The starting design was a 90-residue minibinder modelled against a transcriptional repressor from Actinomycetota, or possibly one domain of it. All structures and binding outcomes described here came from computer prediction, and none was measured.

Target sequence: MTTGSRGPEKRRNSSRRNLILEHLQGVDRFLSSQEIHKQMKSRGESLGLATVYRQLEILVDEGHLDSIVSPQGEKLFRHCGVDESHHHHIICRKCGMTRQIEISEVEEMAELAAKRYKFTEVTHNLEIFGLCEKCS

Starting binder sequence: QSSFAEKAIKFFEAILEYNSDLSSKQKFLLEAMIQYFRKNPDASLKETKSEFFPDDDDDDDDDDAEMRAAFDSFISEFADNSDALELLLQ

This is the structural model for those sequences.
């Protein structure tokens, strides 16, 4: 709770947004909206699934969350604390366990492609999906 | 006979495909409902509404009211067409 949130009126309608963001800051995994909803409900929060969906989209638009699409076509969300360093992830498609990985060959390949085809300000994304040791 | 969830999914997918007047919130809600029924094929409409809009959720703003009204409208449209389909299959 910030100093601008003092008193009952300081728990504004956007308080649900902050609850979701704080939850995801404490969970280092890519999760679907239904998984997030279930986890928050198990912690005693009364948020509806419609609220969770809406707030996740707002948080992505505001730059607080990363959003990816799983191989099954489902949106997954994770807190974005990323600086200017480019991040890649390996993700368990069963439990959502995520590790941040650095693969220098991918960065070199992207730079070589940019030079070969004469592109500037290039970006790229790579997520690797598999099963973690516990889900294998 | 297709399950209730399969019928609901097909109906909501048809709305997404053929209704050009949907707001982004309405499209998002339909997509959420489709994914919910895919993961919860035994869910009833009452259970689904309770998960999306629990009675003890005290976050009350205009976006929530719009989403709830859209949910009720989509459910009413599905119920009207689901009953007609049952009669045709007799």
């Amino acid at each position: 709770m910030t100093t601008g949130s003092r008193g009952p009126e300081k728990r504004r309608n956007s308080s649900r947004r902050n609850l979701i963001l704080e939850h995801l800051q404490g969970v280092d995994r890519f999760l679907s909206s239904q998984e997030i909803h279930k986890q928050m409900k198990s912690r005693g929060e009364s948020l509806g699934l419609a609220t969770v969906y809406r707030q996740l989209e707002i948080l992505v638009d505001e730059g607080h969350l990363d959003s990816i699409v799983s191989p099954q076509g489902e949106k997954l969300f994770r807190h974005c604390g990323v600086d200017e360093s480019h991040h890649h992830h390996i993700i368990c498609r069963k439990c959502g366990m995520t590790r941040q990985i650095e693969i220098s060959e991918v960065e070199e390949m992207a730079e070589l492609a940019a030079k070969r085809y004469k592109f500037t300000e290039v970006t790229h994304n790579l997520e690797i999906f598999g099963l973690c040791e516990k889900c294998s | 006979q297709s399950s209730f969830a399969e019928k609901a999914i097909k109906f909501f997918e048809a709305i997404l495909e053929y209704n050009s007047d949907l707001s982004s919130k309405q499209k998002f809600l339909l997509e959420a409902m489709i994914q919910y029924f895919r993961k919860n094929p035994d869910a009833s409409l009452k259970e689904t509404k309770s998960e999306f809009f629990p009675d003890d959720d005290d976050d009350d703003d205009d976006d929530d009211a719009e989403m709830r009204a859209a949910f009720d409208s989509f459910i009413s449209e599905f119920a009207d067409n689901s009953d007609a389909l049952e009669l045709l299959l007799q």

The binder's second helix set Phe28 and Ala32 against the target's Tyr53, while binder residues Gln35, Tyr36, Lys39 and Asn40 gathered around the target's Gln34. From the third helix, Glu51 and Phe52 made backbone hydrogen bonds with the target's Leu49. An aspartate-rich stretch running into the fourth helix faced the target's Arg16 and Arg54. Each variant was made from the working design, meaning the best one so far, and compared with it.

The first variant combined Phe53Met and Pro54Thr and was computed to be unfavorable. In the binder's loop, Phe53 had rested on the target's Ala50 and Pro54 on its Gly48. After the replacements, the binder could not be placed reliably. Giving up an aromatic ring and a rigid proline may have loosened the loop, though neither replacement could be blamed individually.

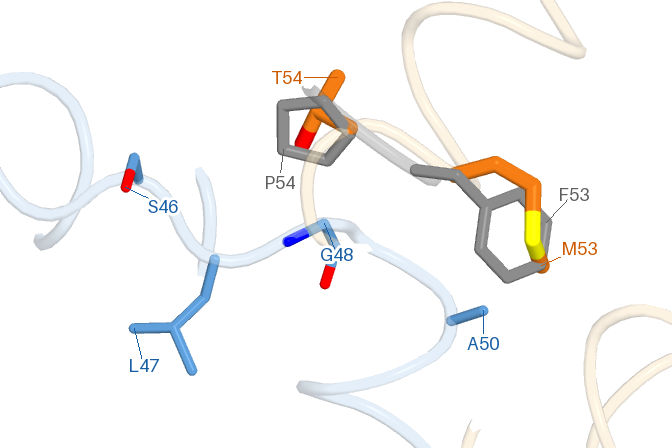
Phe53Met and Pro54Thr near the target's Gly48 and Ala50, with old side chains in gray, new ones in orange and target residues in blue. Only one of the repeated predictions is pictured each time, with dashes for its possible hydrogen bonds; the description keeps to bonds found in a majority of the models.

Ser24Arg with Phe28Tyr was computed to be favorable. Binder Ser24 had made no lasting contact, whereas the longer, positive arginine formed a salt bridge with the target's Asp61. Tyr28 kept the phenylalanine's contacts with the target's Tyr53 and Glu57 and added a hydrogen bond to the same aspartate. Either replacement could have supplied the gain, and both entered the working design.

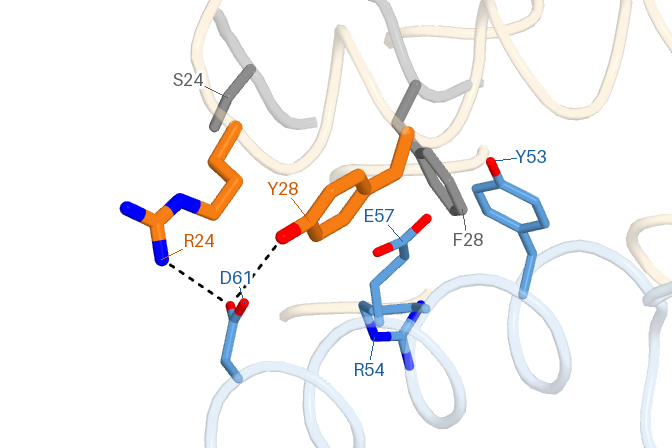
Ser24Arg and Phe28Tyr with the target's Tyr53, Arg54, Glu57 and Asp61.

For Phe53Tyr, the computed effect was unfavorable. The new ring still lay against the target's Ala50, but its hydroxyl found no partner on the target. Elsewhere, binder Asp57 gained a hydrogen bond to the backbone of the target's Gly48, and binder Glu31 lost touch with the target's Tyr53. A purely nonpolar ring seemed to suit this spot better.

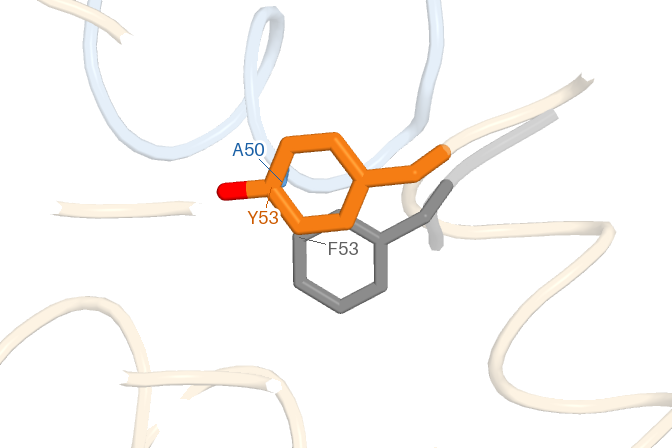
Phe53Tyr beside the target's Ala50.

Glu31Arg and Phe52Arg together were computed to be strongly unfavorable, leaving no dependable bound arrangement. Binder Glu31 had hydrogen-bonded to the target's Tyr53 and paired with its Lys75, while binder Phe52 had covered the target's Leu49 and Ala50. Reversing a charge beside a lysine and putting a charge on a nonpolar patch were both plausible causes.

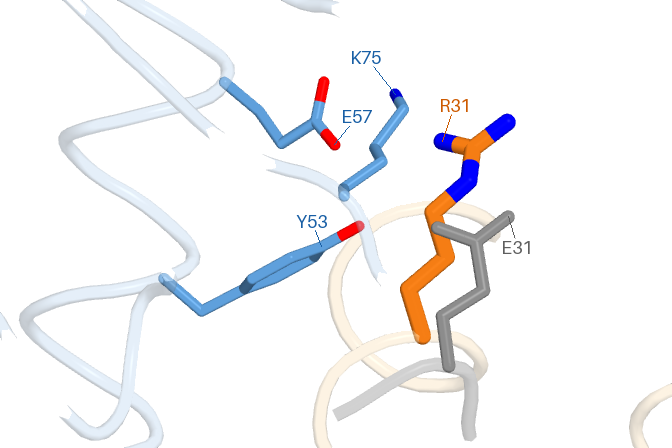
Glu31Arg with the target's Tyr53, Glu57 and Lys75.

The pairing of Glu31Asn with Asp56Phe was also computed to be strongly unfavorable. The shorter, neutral asparagine kept none of the glutamate's contacts, including the salt bridge to the target's Lys75. Phe56 only grazed the target's Ser46, as the aspartate had, and binder Tyr36 slipped off the target's Leu49. Lost polar contacts or an exposed hydrophobic ring could have been responsible.

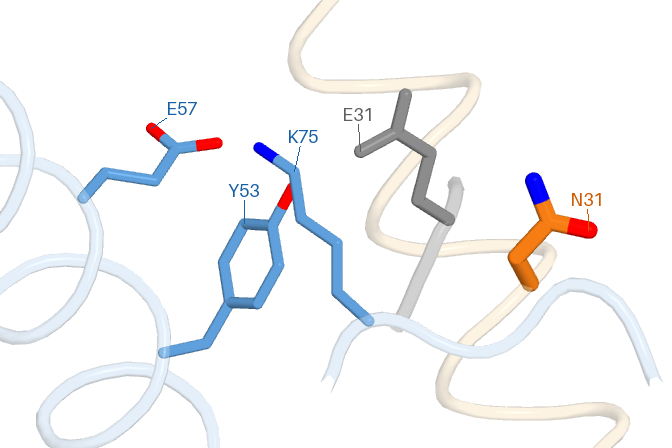
Glu31Asn with the target's Tyr53, Glu57 and Lys75.

Ala32Tyr came out as unfavorable in the computation. Like the alanine, the tyrosine touched the target's Tyr53, and it added hydrogen bonds to that residue and the target's Glu57. Despite some other gains, binder Arg24 lost its salt bridge, Tyr28 its contact with the target's Tyr53, and Glu31 its hydrogen bond. The large ring probably displaced its neighbors on the helix.

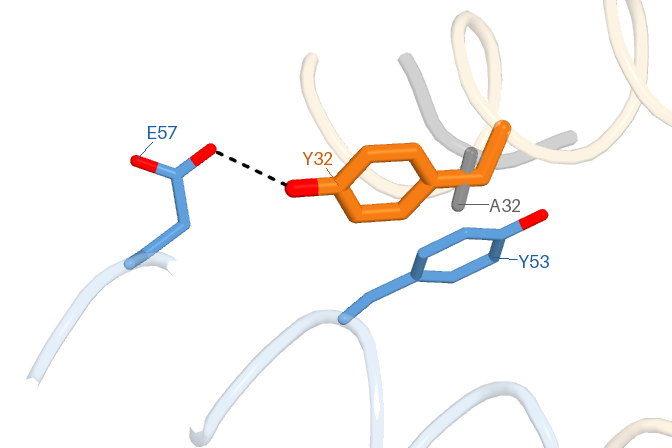
Ala32Tyr with the target's Tyr53 and Glu57.

Trimming a side chain with Glu51Ala was computed to be unfavorable. The backbone hydrogen bond to the target's Leu49 survived, but the salt bridge to its Lys41 disappeared. With no other contact changing, that charge pair was the likely source of the difference.

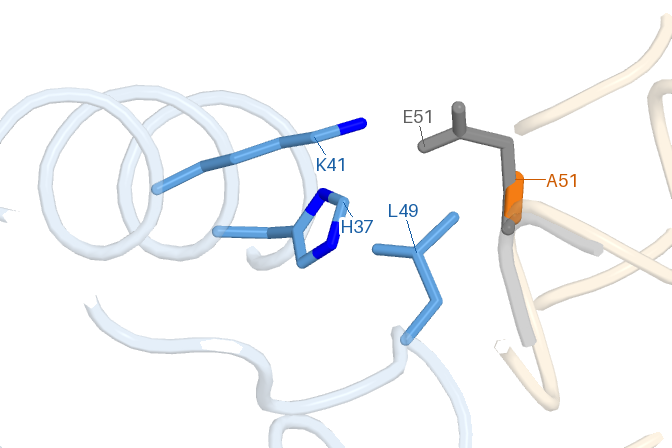
Glu51Ala with the target's His37, Lys41 and Leu49.

The loop replacement Asp59Gln was computed to be neutral. The aspartate had formed a salt bridge with the target's Arg16, and the glutamine made no persistent contact. That bridge appeared dispensable, perhaps because the loop held several other acids.

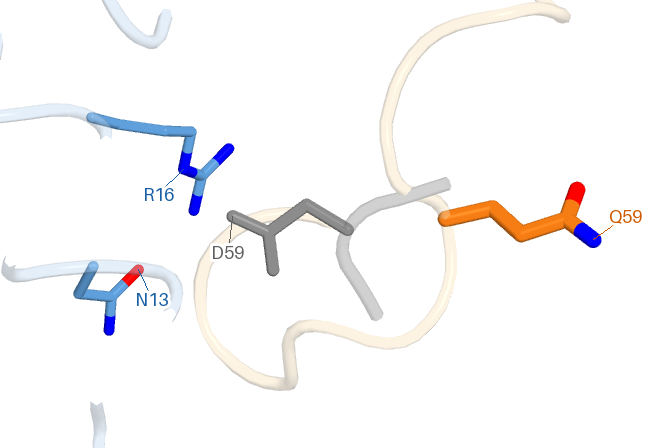
Asp59Gln near the target's Asn13 and Arg16.

A charge reversal, Lys39Glu, gave an unfavorable computed result. The lysine had paired with the target's Glu74. The glutamate still touched the target's Gln34 and even hydrogen-bonded to it, but it set a negative charge beside Glu74. Trading attraction for repulsion probably outweighed the new bond.

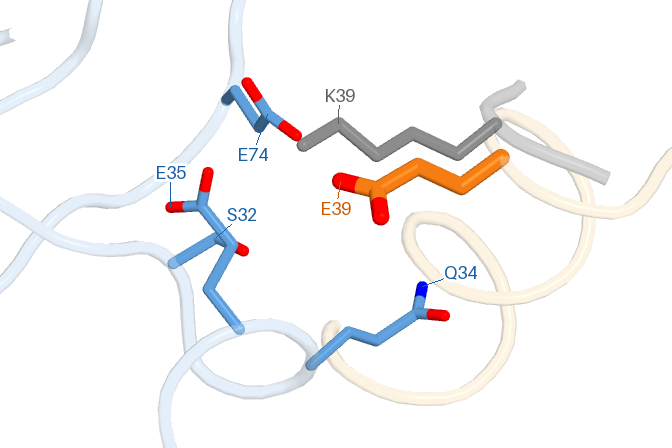
Lys39Glu with the target's Ser32, Gln34, Glu35 and Glu74.

Asp58Gln made no appreciable computed difference. The aspartate had only brushed the target's Arg12, and the glutamine variant made a hydrogen bond to it involving the backbone. Such a bond at the edge of the interface seemed to count for little.

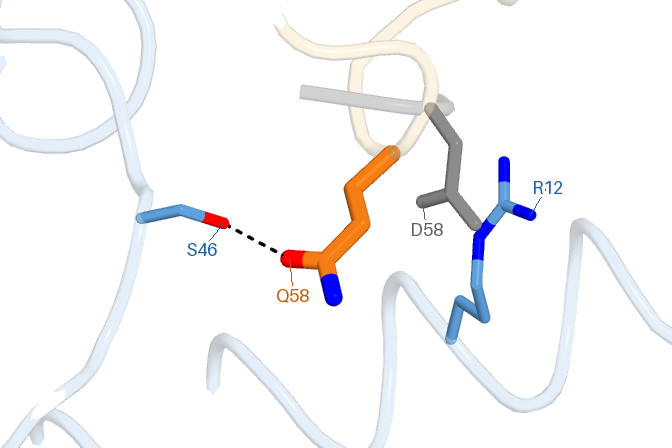
Asp58Gln near the target's Arg12 and Ser46.

Together, Gln35Glu and Lys39Arg were computed to be neutral. Binder position 35 kept its backbone hydrogen bond with the target's Gln34 but brought a negative charge close to the target's Glu74. Arg39 retained the salt bridge to Glu74 and also reached the target's Ser32 and Glu35. The effects may have cancelled, or both may have been small.

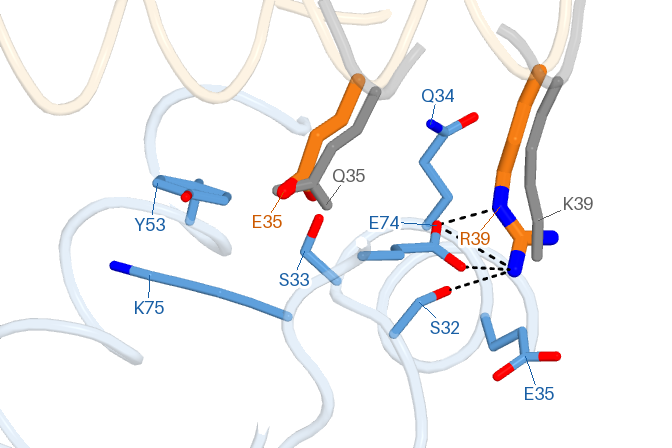
Gln35Glu and Lys39Arg with the target's Ser32, Gln34, Glu35, Tyr53 and Glu74.

With Ala32Phe, the computed outcome was strongly unfavorable. The ring extended the alanine's contact with the target's Tyr53 to its Ser33 and Leu49, and binder Asp59 gained contacts, but binder Glu31 came away from Tyr53. As with tyrosine, extra bulk seemed to disturb the seating of the helix, this time without new hydrogen bonds from the ring to soften the cost.

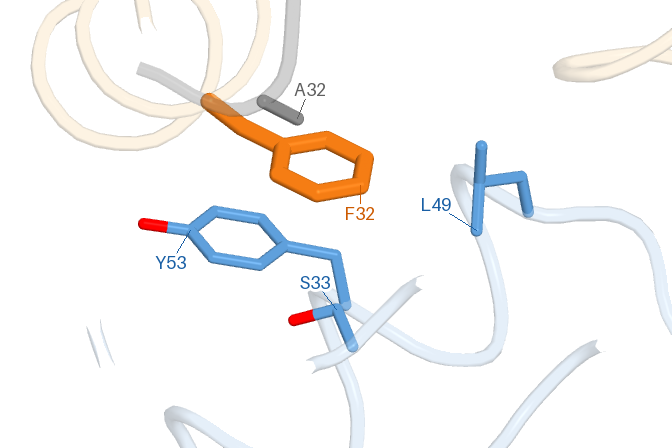
Ala32Phe with the target's Ser33, Leu49 and Tyr53.

Tyr28Ile was computed to be favorable. Isoleucine gave up the hydrogen bond to the target's Asp61 but stayed against its Tyr53 and Glu57. Binder Arg24 now bridged to that glutamate as well, and binder Asp57 engaged the target's Arg16 and Gly48 backbone. A more compact side chain may have let the helix settle better. Binder Glu31 lost its hold on the target's Tyr53, so that contact was evidently not essential. Ile28 joined the working design.

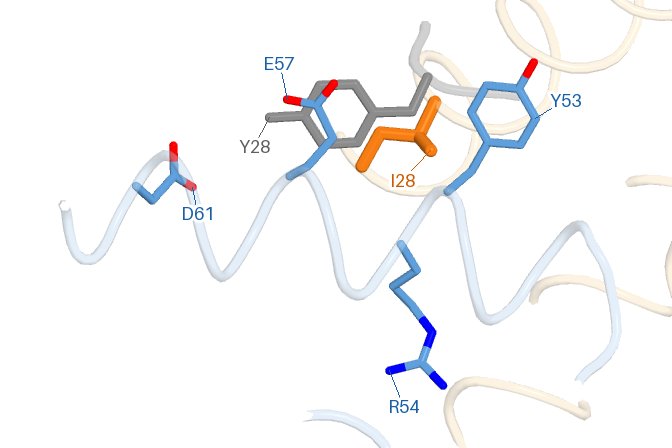
Tyr28Ile with the target's Tyr53, Arg54, Glu57 and Asp61.

The computation rated Gln35Asp as favorable. The aspartate preserved the backbone hydrogen bond with the target's Gln34 and newly touched and hydrogen-bonded to its Tyr53. This apparently outweighed a like charge near the target's Glu74. The longer glutamate tried earlier had not made that bond, suggesting that side-chain length mattered. Meanwhile, binder Asp61 took over from Asp57 in pairing with the target's Arg16. Asp35 was carried forward.

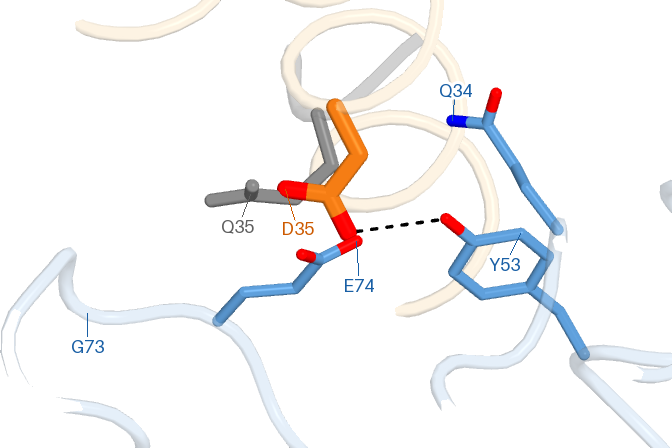
Gln35Asp with the target's Gln34, Tyr53, Gly73 and Glu74.

Lengthening an acid with Asp64Glu was computed to be neutral. The aspartate had paired with the target's Arg16 and Arg54, whereas the glutamate hydrogen-bonded to its Thr51. Neighboring binder aspartates still served both arginines, which may explain the tolerance.

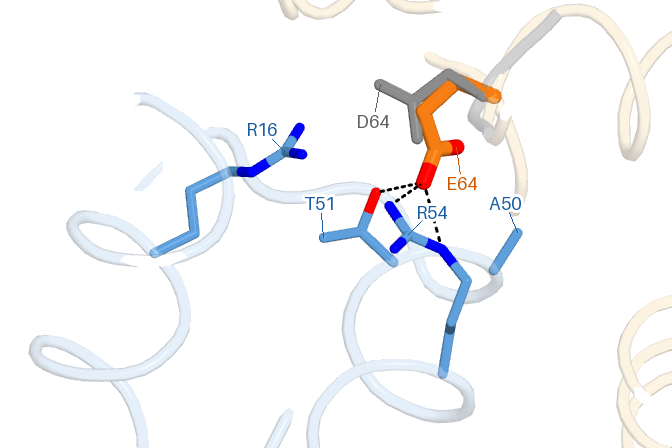
Asp64Glu with the target's Arg16, Ala50, Thr51 and Arg54.

Arg24His combined with Phe53Leu was computed to be strongly unfavorable, and the binder's position on the target became uncertain. Histidine is shorter than arginine and mostly uncharged, making it a poor substitute in the salt bridges to the target's Glu57 and Asp61. Leucine removed the aromatic ring that had rested on the target's Ala50. Their shares of the loss could not be separated.

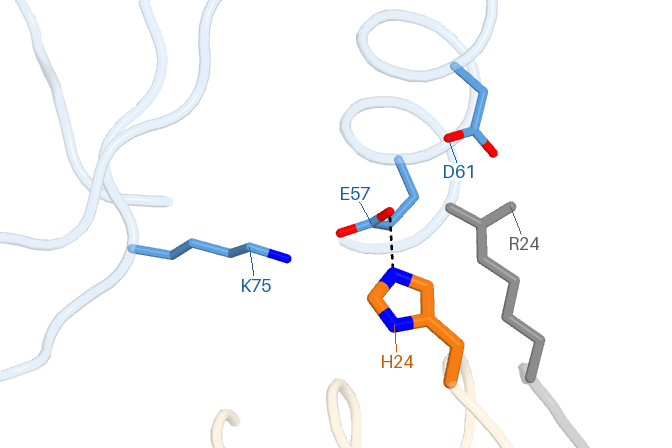
Arg24His with the target's Glu57, Asp61 and Lys75.

Lys25Tyr left the computed outcome essentially unchanged. The lysine had no stable partner, while the tyrosine leaned on the target's Arg54, and binder Asp57 replaced Asp61 at the target's Arg16. Aromatic rings often sit well against arginine, but this added contact brought no clear benefit.

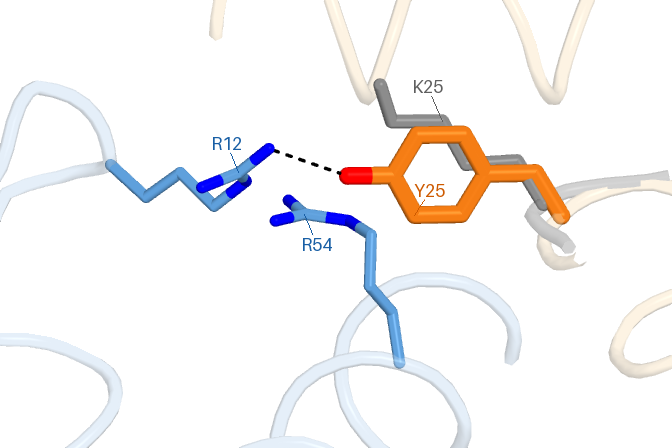
Lys25Tyr near the target's Arg12 and Arg54.

On its own, Lys39Arg was computed to be neutral. Arginine kept the lysine's hydrogen bond to the target's Ser32 and salt bridge to its Glu74, and added contacts with the target's Gln34 and Glu35. Farther away, binder Met67 left the target's Arg54. Set beside the glutamate result, this suggested that positive charge mattered more than which residue carried it.

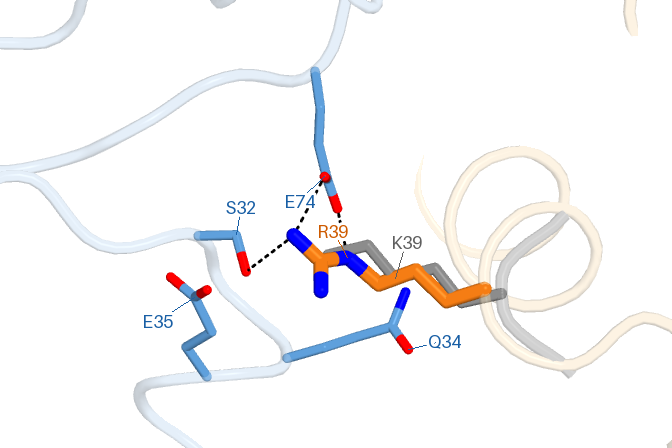
Lys39Arg with the target's Ser32, Gln34, Glu35 and Glu74.

The computed effect of Met67Asp was negligible. The methionine had lain against the target's Arg54, and the aspartate formed a salt bridge with it instead. However, binder Asp63 lost its own bridge to that arginine, and binder Asp62 came near the target's like-charged Glu9. The new acid seemed merely to take over an existing role.

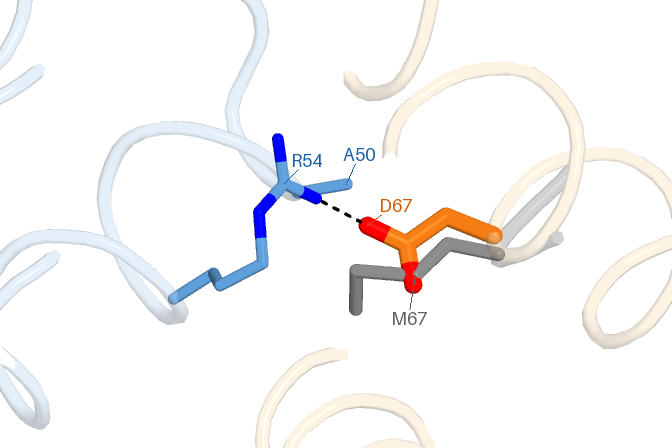
Met67Asp with the target's Ala50 and Arg54.

The best design overall carried Ser24Arg, Phe28Ile and Gln35Asp, all in the binder's second helix. It was computed to be far more favorable than the starting design, and its interface was predicted with confidence.

Final binder sequence: QSSFAEKAIKFFEAILEYNSDLSRKQKILLEAMIDYFRKNPDASLKETKSEFFPDDDDDDDDDDAEMRAAFDSFISEFADNSDALELLLQ

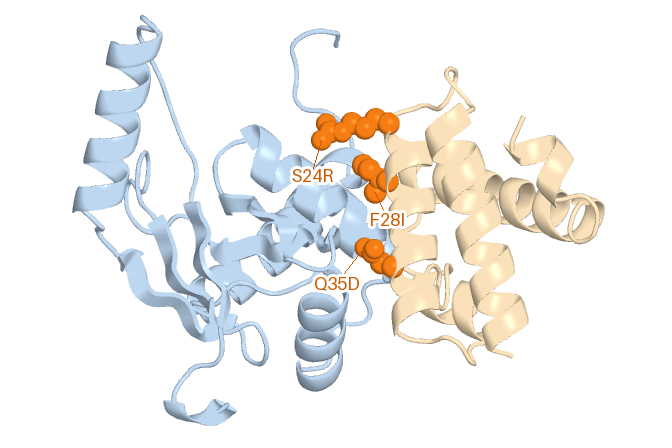
The whole final complex, with the target in pale blue, the binder in pale orange and the side chains that differ from the start as orange spheres.

Against this target, the predictions favor a helix fitted closely around the target's Tyr53, with a compact hydrophobic residue such as isoleucine at binder position 28, a small alanine at 32 and a short hydrogen-bonding aspartate at 35. They favor positive charges on either side: arginine at 24 for the target's Glu57 and Asp61, although it was never tested alone, and lysine or arginine at 39 for the target's Glu74. Glutamate at binder position 51 is preferred for reaching the target's Lys41, and phenylalanine at 53 for covering its Ala50. Binder Glu31, Phe52 and Pro54 are prudent to keep, though they were only changed in paired replacements.

The predictions also favor retaining an acidic stretch opposite the target's Arg16 and Arg54, where single replacements made little difference and partners were readily exchanged. They argue against aromatic bulk at binder position 32, a negative charge at 39, removal of the acid at 51 and a ring hydroxyl at 53, and they give no reason to add a contact that displaces those already holding the helix in place.